Client: My nanobody covers a largely helical surface of ComFB, a late competence development protein from Pseudomonadota.

The target sequence: MSLRDGINNFYERLVEDAIDATRQDSDTADFLTDVMCVALNRLPTRYYRHSIDMMFYLGDDELRAMKQKSLAAVQEARDFVESHQRD

The starting nanobody: QVQLQESGGGSVQPGGSLTLSCAASGYNTIIYLMGWFRQAPGKENEGVAAIMWSSGSPTYADSVKGRFTISRDNAKDTVYLRMNSLKPEDTAIYYCASKAWDLDSRTYKVYWGQGTQVTVSS

Predicted structure:
Amino acid sequence: MSLRDGINNFYERLVEDAIDATRQDSDTADFLTDVMCVALNRLPTRYYRHSIDMMFYLGDDELRAMKQKSLAAVQEARDFVESHQRD
Amino acid sequence: QVQLQESGGGSVQPGGSLTLSCAASGYNTIIYLMGWFRQAPGKENEGVAAIMWSSGSPTYADSVKGRFTISRDNAKDTVYLRMNSLKPEDTAIYYCASKAWDLDSRTYKVYWGQGTQVTVSS
Repeated sequence: MSLRDGINNFYERLVEDAIDATRQDSDTADFLTDVMCVALNRLPTRYYRHSIDMMFYLGDDELRAMKQKSLAAVQEARDFVESHQRD
Repeated sequence: QVQLQESGGGSVQPGGSLTLSCAASGYNTIIYLMGWFRQAPGKENEGVAAIMWSSGSPTYADSVKGRFTISRDNAKDTVYLRMNSLKPEDTAIYYCASKAWDLDSRTYKVYWGQGTQVTVSS
């Protein structure tokens, strides 16, 4: 088992939630995967080891700020990916 | 406030299966996520599985991946933990937890059940 398997970035979960909250019926899996990549590349990182403990014990102010950043990053990522595919 | 009611615990032999359930009740809260923690005698409480309430996206501890499945029923405000291929080291009191937005205080709060015993022994 590699060291990589032992760490996680919490923003991956938040970006998934933000994509689910904003997805449209016409969105393909490939499009949303591109959106997730772009969004994650525009977010800071929040690495941790104990995923479930982190999800429950993360402080209220930090959680709200991270959720807001994730939603904004997804919205900007959608605009970016759409504008580079519309010809 | 929120009350959590666990059920489904019991005794099984190694290799057996159990399904835990936890129903949430209360007013003026919006569930953000629910999950399961466990505490074996003499050990610290550890997270087992969690599920994001809106998306249904699950997260598992490494020790249970591939054996346990978490799911939820939004209409019943109920989370489930299907436990397969149970081992003696899974013996613990299992606690349901909910992280929910409290509309009155405008903060996230974590609520806990009383726990249900799972025993795996031959």

What is that surface like?

Consultant: It mixes hydrophobic residues, including Ile52, Met55, Phe56 and Leu63, with charged ones such as Arg13, Asp17 and Asp60. Numbering is sequential along each chain, with no antibody scheme, and mutations are always in the binder. All structures and binding effects here are computed, not measured.

Client: How does a variant with Ser57 to Tyr and Trp101 to Leu bind compared with the start?

Consultant: About equally, by prediction, so neither mutation stays. The new tyrosine lies against the target's Arg13 and Glu16 but loses serine's hydrogen bond to Arg13. Leucine hardly reaches the target's Arg64, where tryptophan rests, though binder Arg106 gains a backbone hydrogen bond there. Gains and losses may cancel.

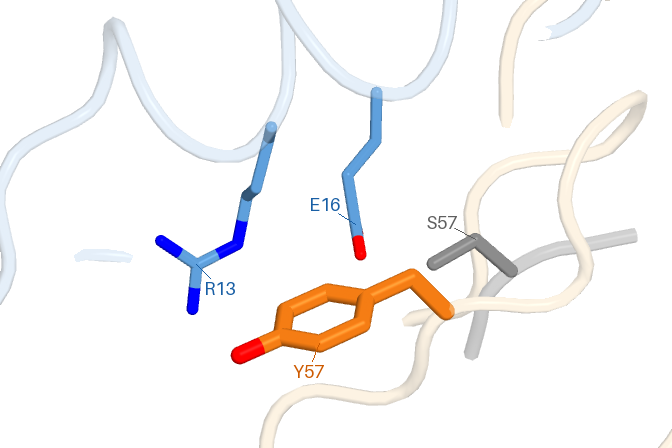
Ser57 to Tyr beside target Arg13 and Glu16, with the old side chain gray, the new one orange and target residues blue. Each close-up shows one of several predicted models, with close polar atoms joined by dashes; the text goes by what most predictions agree on, which may be fewer bonds.

Client: Up, down or flat: what do Ser55 to Arg and Lys99 to Trp do to binding?

Consultant: Far down in the prediction, with no reliable placement of the binder. In the start, Ser55 hydrogen-bonds to the target's Asp17, and Lys99 to the target backbone at Met55, Phe56 and Leu58. Tryptophan probably cannot imitate that slender donor, though either mutation could be responsible.

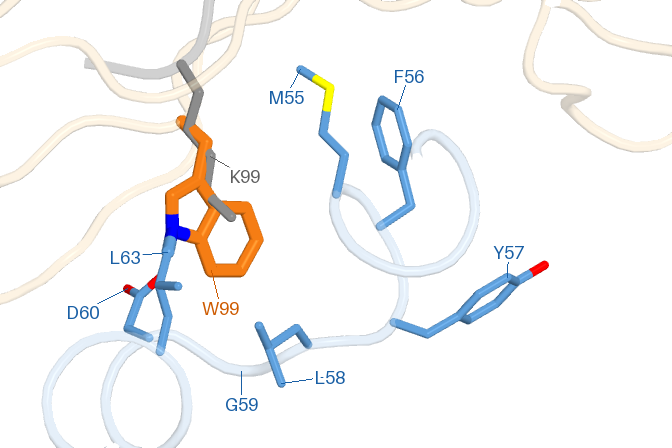
Lys99 to Trp, with target residues Met55 through Asp60 and Leu63.

Client: Is the effect of Tyr32 to Gly with Gly35 to Leu positive, negative or null?

Consultant: Negative for predicted affinity, and the binding mode becomes uncertain. Glycine removes a ring that lies against the target's Leu63 and Lys67, while leucine may crowd the space near its Phe56.

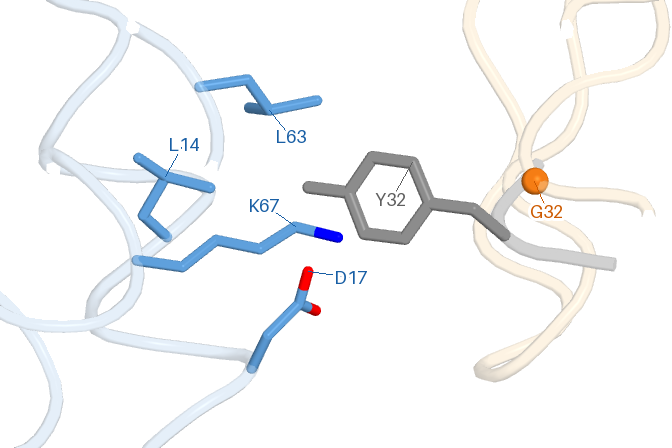
Tyr32 to Gly near target Leu14, Asp17, Leu63 and Lys67.

Client: True or false: Leu33 to Ala with Lys99 to Arg would boost affinity.

Consultant: True, predicted affinity rises, and this becomes the working design. Arginine in CDR3 keeps backbone hydrogen bonds to the target's Met55 and Leu58, while alanine gives up most of leucine's contact with Met55 and Phe56. The binder seems to resettle: its Tyr32 reaches Leu14, Ala50 reaches Phe56, and Ser54 hydrogen-bonds to Asp20, although framework contacts with the target's Asp53 disappear.

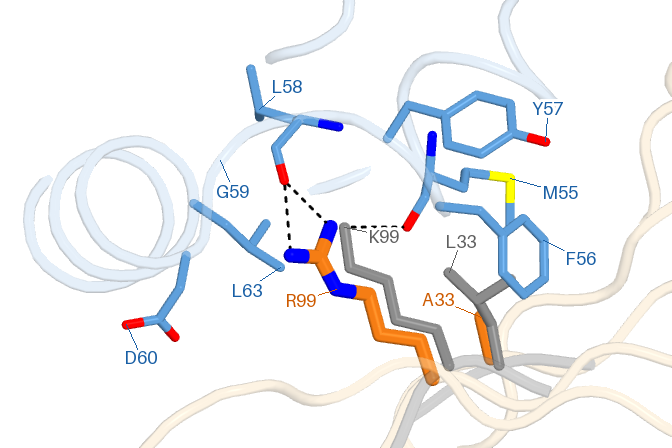
Lys99 to Arg and Leu33 to Ala around target Met55, Phe56, Leu58 and Leu63.

Client: True or false: with Gly35 to Ser and Ser54 to Thr, it no longer binds as well as the working design.

Consultant: True, it is expected to bind less well. Ser35 gains contact with the target's Phe56, but Thr54 loses the hydrogen bond to its Asp20. Threonine still has a hydroxyl, so perhaps its branching positions that group poorly.

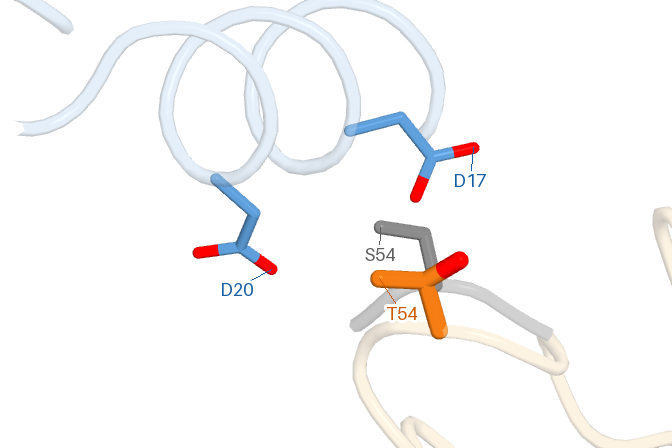
Ser54 to Thr beside target Asp17 and Asp20.

Client: How does Ile51 to Phe with Tyr108 to Phe compare?

Consultant: Modelled binding is much weaker. Phe108 still meets the target's Leu63 and Lys67, but loses Arg64 and the backbone hydrogen bond to Asp60. Position 51 only grazes the target either way, yet its new bulk may distort CDR2, where hydrogen bonds to the target's Asp20 and Arg13 vanish.

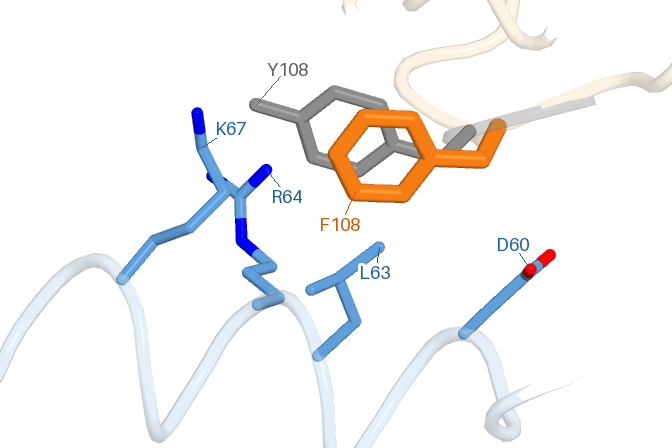
Tyr108 to Phe among target Asp60, Leu63, Arg64 and Lys67.

Client: Tyr32 to Phe with Thr107 to Arg: up, down or flat?

Consultant: Predicted binding goes up, and both join the working design. Phe32 keeps tyrosine's contacts with the target's Leu14, Leu63 and Lys67, so the hydroxyl looks dispensable. Arg107 adds a salt bridge to the target's Asp60, which threonine only touches, but also approaches the like-charged Arg64. Either mutation could supply the gain.

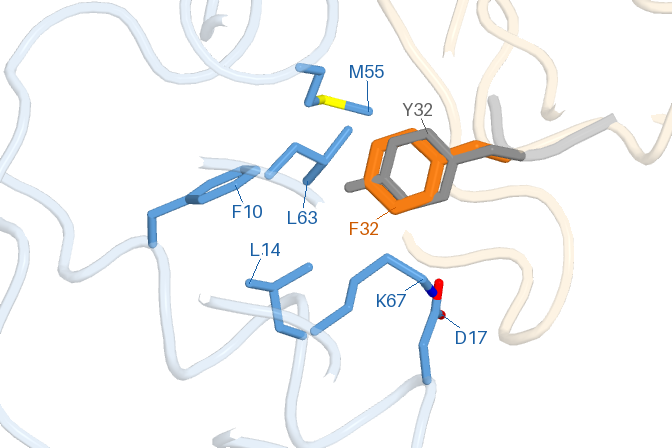
Tyr32 to Phe, with target residues including Leu14, Leu63 and Lys67.

Client: Are Ser57 to His and Val110 to Leu positive, negative or null?

Consultant: Positive for computed affinity, so both are carried forward. Histidine keeps serine's hydrogen bond to the target's Glu16 and rests against Arg13 instead of bonding to it. The longer leucine reaches the target's Tyr57 as well as Phe56, plausibly burying more hydrophobic surface. Binder Arg99 also shifts a backbone hydrogen bond from Met55 to Phe56.

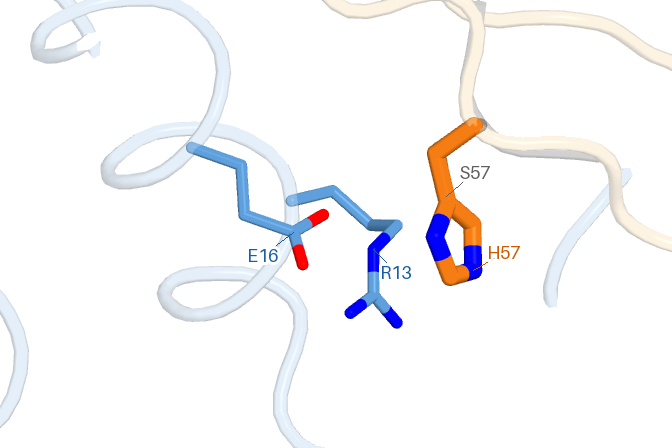
Ser57 to His beside target Arg13 and Glu16.

Client: True or false: Asp104 to Ile with Lys109 to Glu would raise affinity.

Consultant: False; predicted affinity stays level, and the working design stands. Neither CDR3 position holds a lasting contact with the target before or after, which probably explains the tolerance.

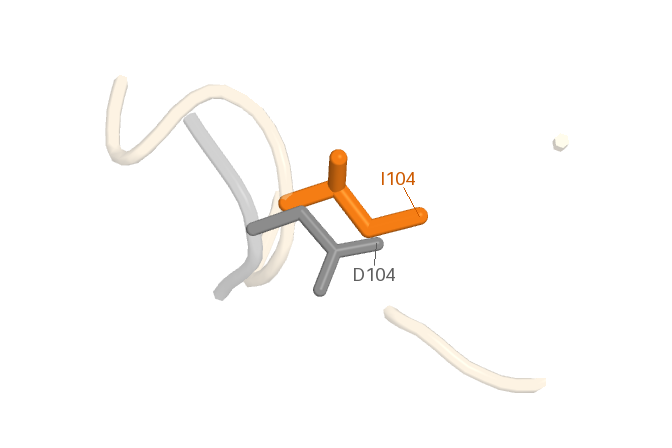
Asp104 to Ile, with no target residue close enough to draw.

Client: True or false: with Asp104 to Glu and Arg107 to Thr, it no longer binds as well.

Consultant: False; it is modelled to bind about as well, and neither is adopted. Position 104 stays off the target. Arginine and threonine both touch the target's Asp60, and arginine's salt bridge is no longer evident in the working design. That suggests its charge matters little.

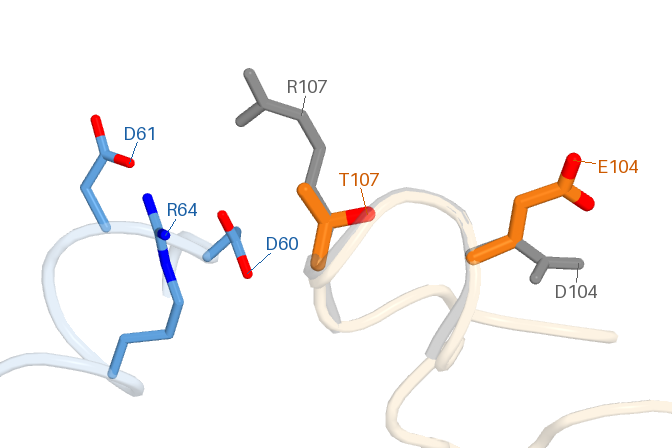
Arg107 to Thr and Asp104 to Glu, with target Asp60, Asp61 and Arg64.

Client: How does a variant with Arg99 to Thr and Tyr108 to Glu bind?

Consultant: Far more weakly, by prediction, and without a dependable binding position. Threonine is probably too short for arginine's hydrogen bonds to the target backbone at Phe56 and Leu58. Glutamate removes the ring spanning the target's Leu63, Arg64 and Lys67, and brings negative charge near Asp60.

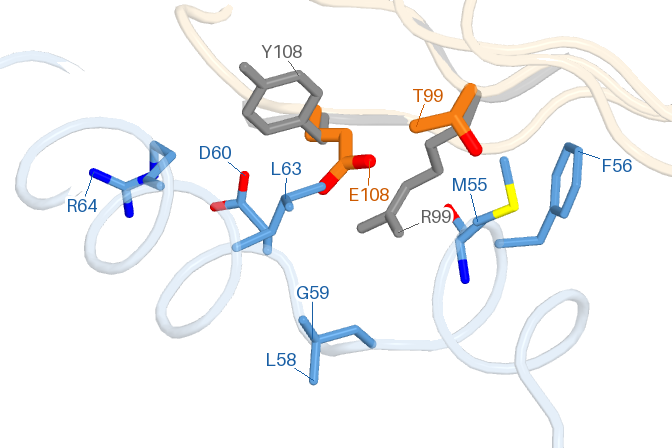
Tyr108 to Glu and Arg99 to Thr, laid onto the working design's pose near target Phe56, Leu58, Asp60, Leu63 and Arg64.

Client: Up, down or flat for Ser54 to Asn with Thr59 to Tyr?

Consultant: Down, as modelled, despite new contacts. Asn54 hydrogen-bonds to the target's Asp17 instead of Asp20. Tyr59 leaves the target's Ile52 for Arg13, Ser51 and Met55, hydrogen-bonding to Arg13. Meanwhile the binder's Ser55 and His57 lose their bonds to Asp17 and Glu16, so the disturbance to CDR2 may outweigh the additions.

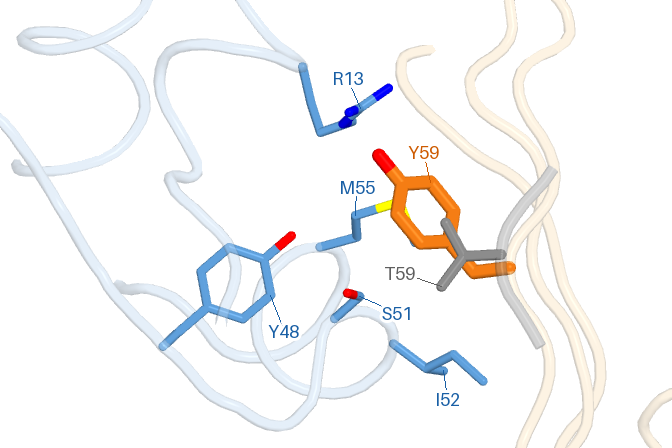
Thr59 to Tyr near target Arg13, Ser51, Ile52 and Met55.

Client: Is Phe32 to Leu with Ser55 to Arg positive, negative or null?

Consultant: Strongly negative for predicted affinity. Leucine keeps the target's Leu63 but loses Leu14 and Lys67. Arginine forms a salt bridge with the target's Glu16, yet gives up serine's hydrogen bonds to Asp17, and binder Ser54 loses its bond to Asp20. Complementary charge apparently cannot make up for the lost fit.

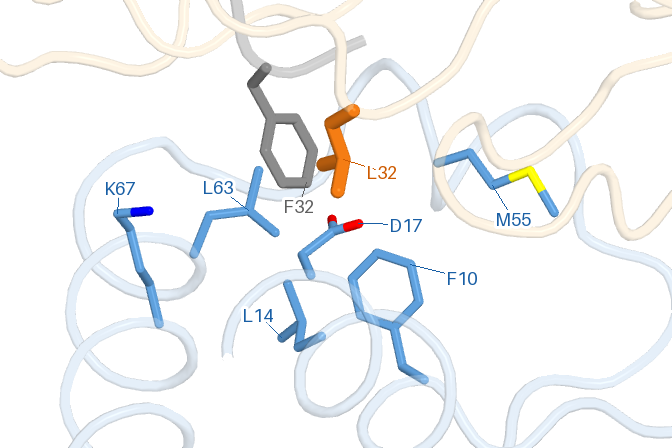
Phe32 to Leu among target residues including Leu14, Leu63 and Lys67.

Client: True or false: Ser54 to Ala with His57 to Ser would boost affinity.

Consultant: False; expected affinity falls. Alanine still touches the target's Asp17 but has no hydroxyl for Asp20. Ser57 hydrogen-bonds to the target's Arg13 and Glu16, replacing histidine's packing on Arg13. Every replacement of Ser54 so far loses the Asp20 bond, making it a suspect, though none comes alone.

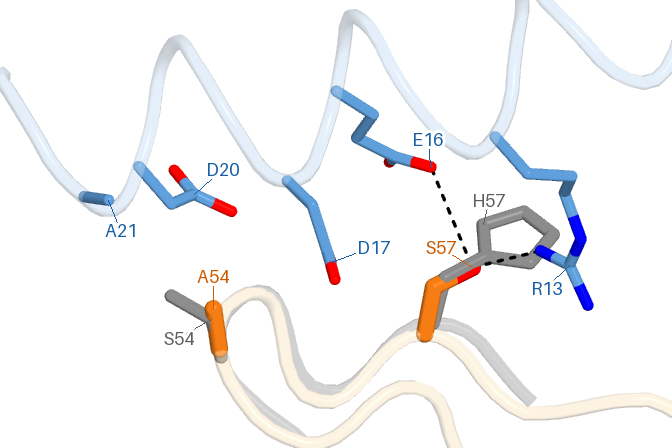
Ser54 to Ala and His57 to Ser near target Arg13, Glu16, Asp17 and Asp20.

Client: True or false: with Met52 to Glu and Ser55 to Asn, it no longer binds as well.

Consultant: True, predicted binding is far weaker. Methionine lies against the target's Arg13, Asp17 and Met55. Glutamate pairs with Arg13 but sits close to Asp17, where repulsion is likely. Asn55 only brushes Asp17, and the binder's Ser54 again loses Asp20.

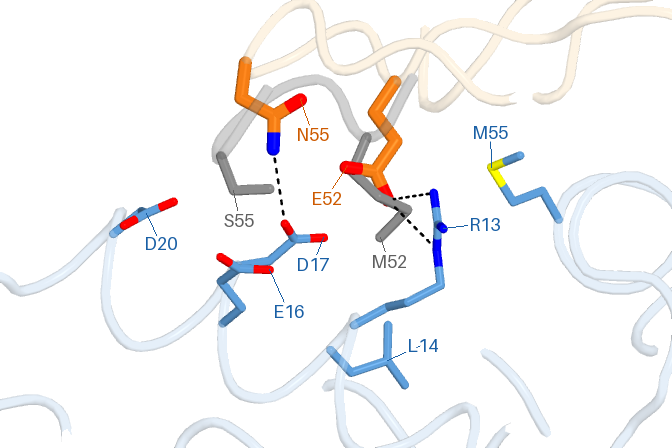
Met52 to Glu and Ser55 to Asn near target Arg13, Glu16, Asp17, Asp20 and Met55.

Client: How does Ser55 to His with Arg99 to Val compare with the working design?

Consultant: It is predicted to bind much more weakly. Histidine retains a side-chain hydrogen bond to the target's Asp17 but loses the backbone one. Valine still touches the target's Phe56, but its side chain cannot donate hydrogen bonds. Hydrophobic contact alone seems insufficient at 99, though histidine may share the cost.

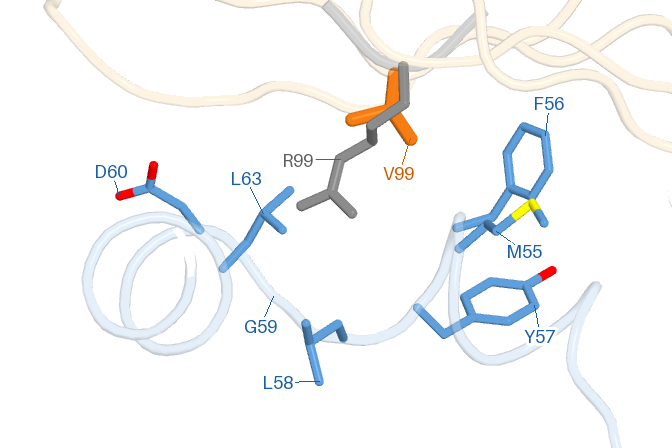
Arg99 to Val, with target residues Met55 through Asp60 and Leu63.

Client: Ala33 to Leu with Ser55 to Thr: up, down or flat?

Consultant: Flat in the prediction, so neither is kept. Leucine regains contact with the target's Met55 and Phe56, and framework contacts with its Asp53 return. Threonine lies against the target's Glu16, Asp17 and Asp20 without serine's hydrogen bonds. The mutations may offset each other, or small size may matter more at 55 than those bonds.

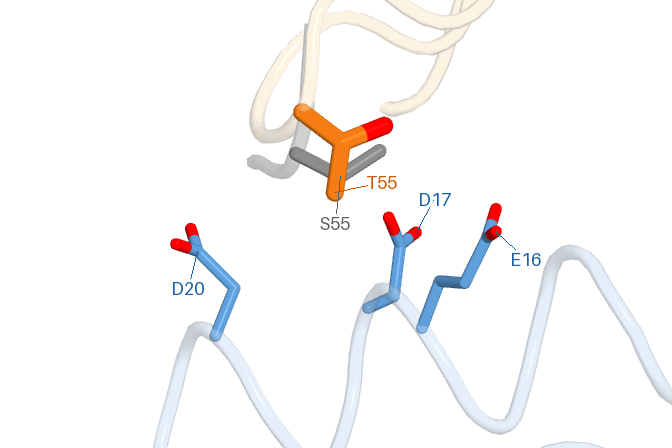
Ser55 to Thr beside target Glu16, Asp17 and Asp20.

Client: Which design is best overall?

Consultant: The working design from step eight, carrying Tyr32 to Phe, Leu33 to Ala, Ser57 to His, Lys99 to Arg, Thr107 to Arg and Val110 to Leu. It is predicted to bind far better than the start, with a confidently modelled interface.

Its sequence: QVQLQESGGGSVQPGGSLTLSCAASGYNTIIFAMGWFRQAPGKENEGVAAIMWSSGHPTYADSVKGRFTISRDNAKDTVYLRMNSLKPEDTAIYYCASRAWDLDSRRYKLYWGQGTQVTVSS

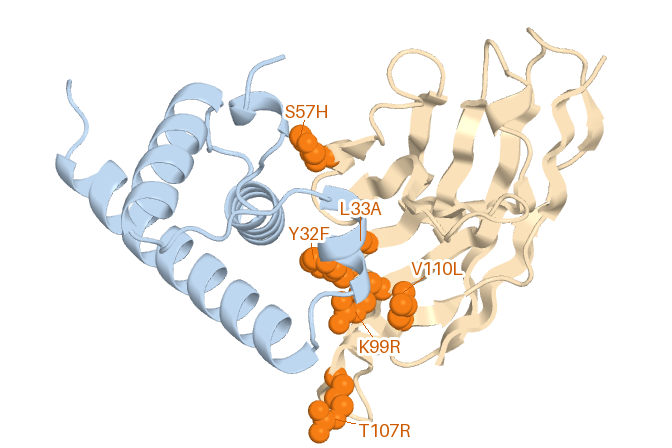
The whole final complex, with the target pale blue, the binder pale orange and side chains that differ from the start as orange spheres.

Client: What does this target want from a binder?

Consultant: With the caution that mutations come in pairs, the predictions favor hydrophobic cover for the target's Ile52, Phe56 and Tyr57, supplied by binder Phe37, Ala50, Leu110 and Trp112. They favor a long, positive hydrogen-bond donor at binder position 99, reaching the target backbone around Phe56 and Leu58. Aromatic rings, Phe32 and Tyr108, suit the target's Leu63 and Lys67.

Against the target's Arg13, Glu16, Asp17 and Asp20, they favor a close-fitting CDR2: uncharged Met52, serine at 54, serine or threonine at 55, and histidine at 57. Binder positions 33, 104, 107 and 109 look more forgiving.

They disfavor short or aromatic side chains at 99, losing the ring at 32 or 108, anything larger than threonine at 55, and a negative charge at 52 beside the target's Asp17.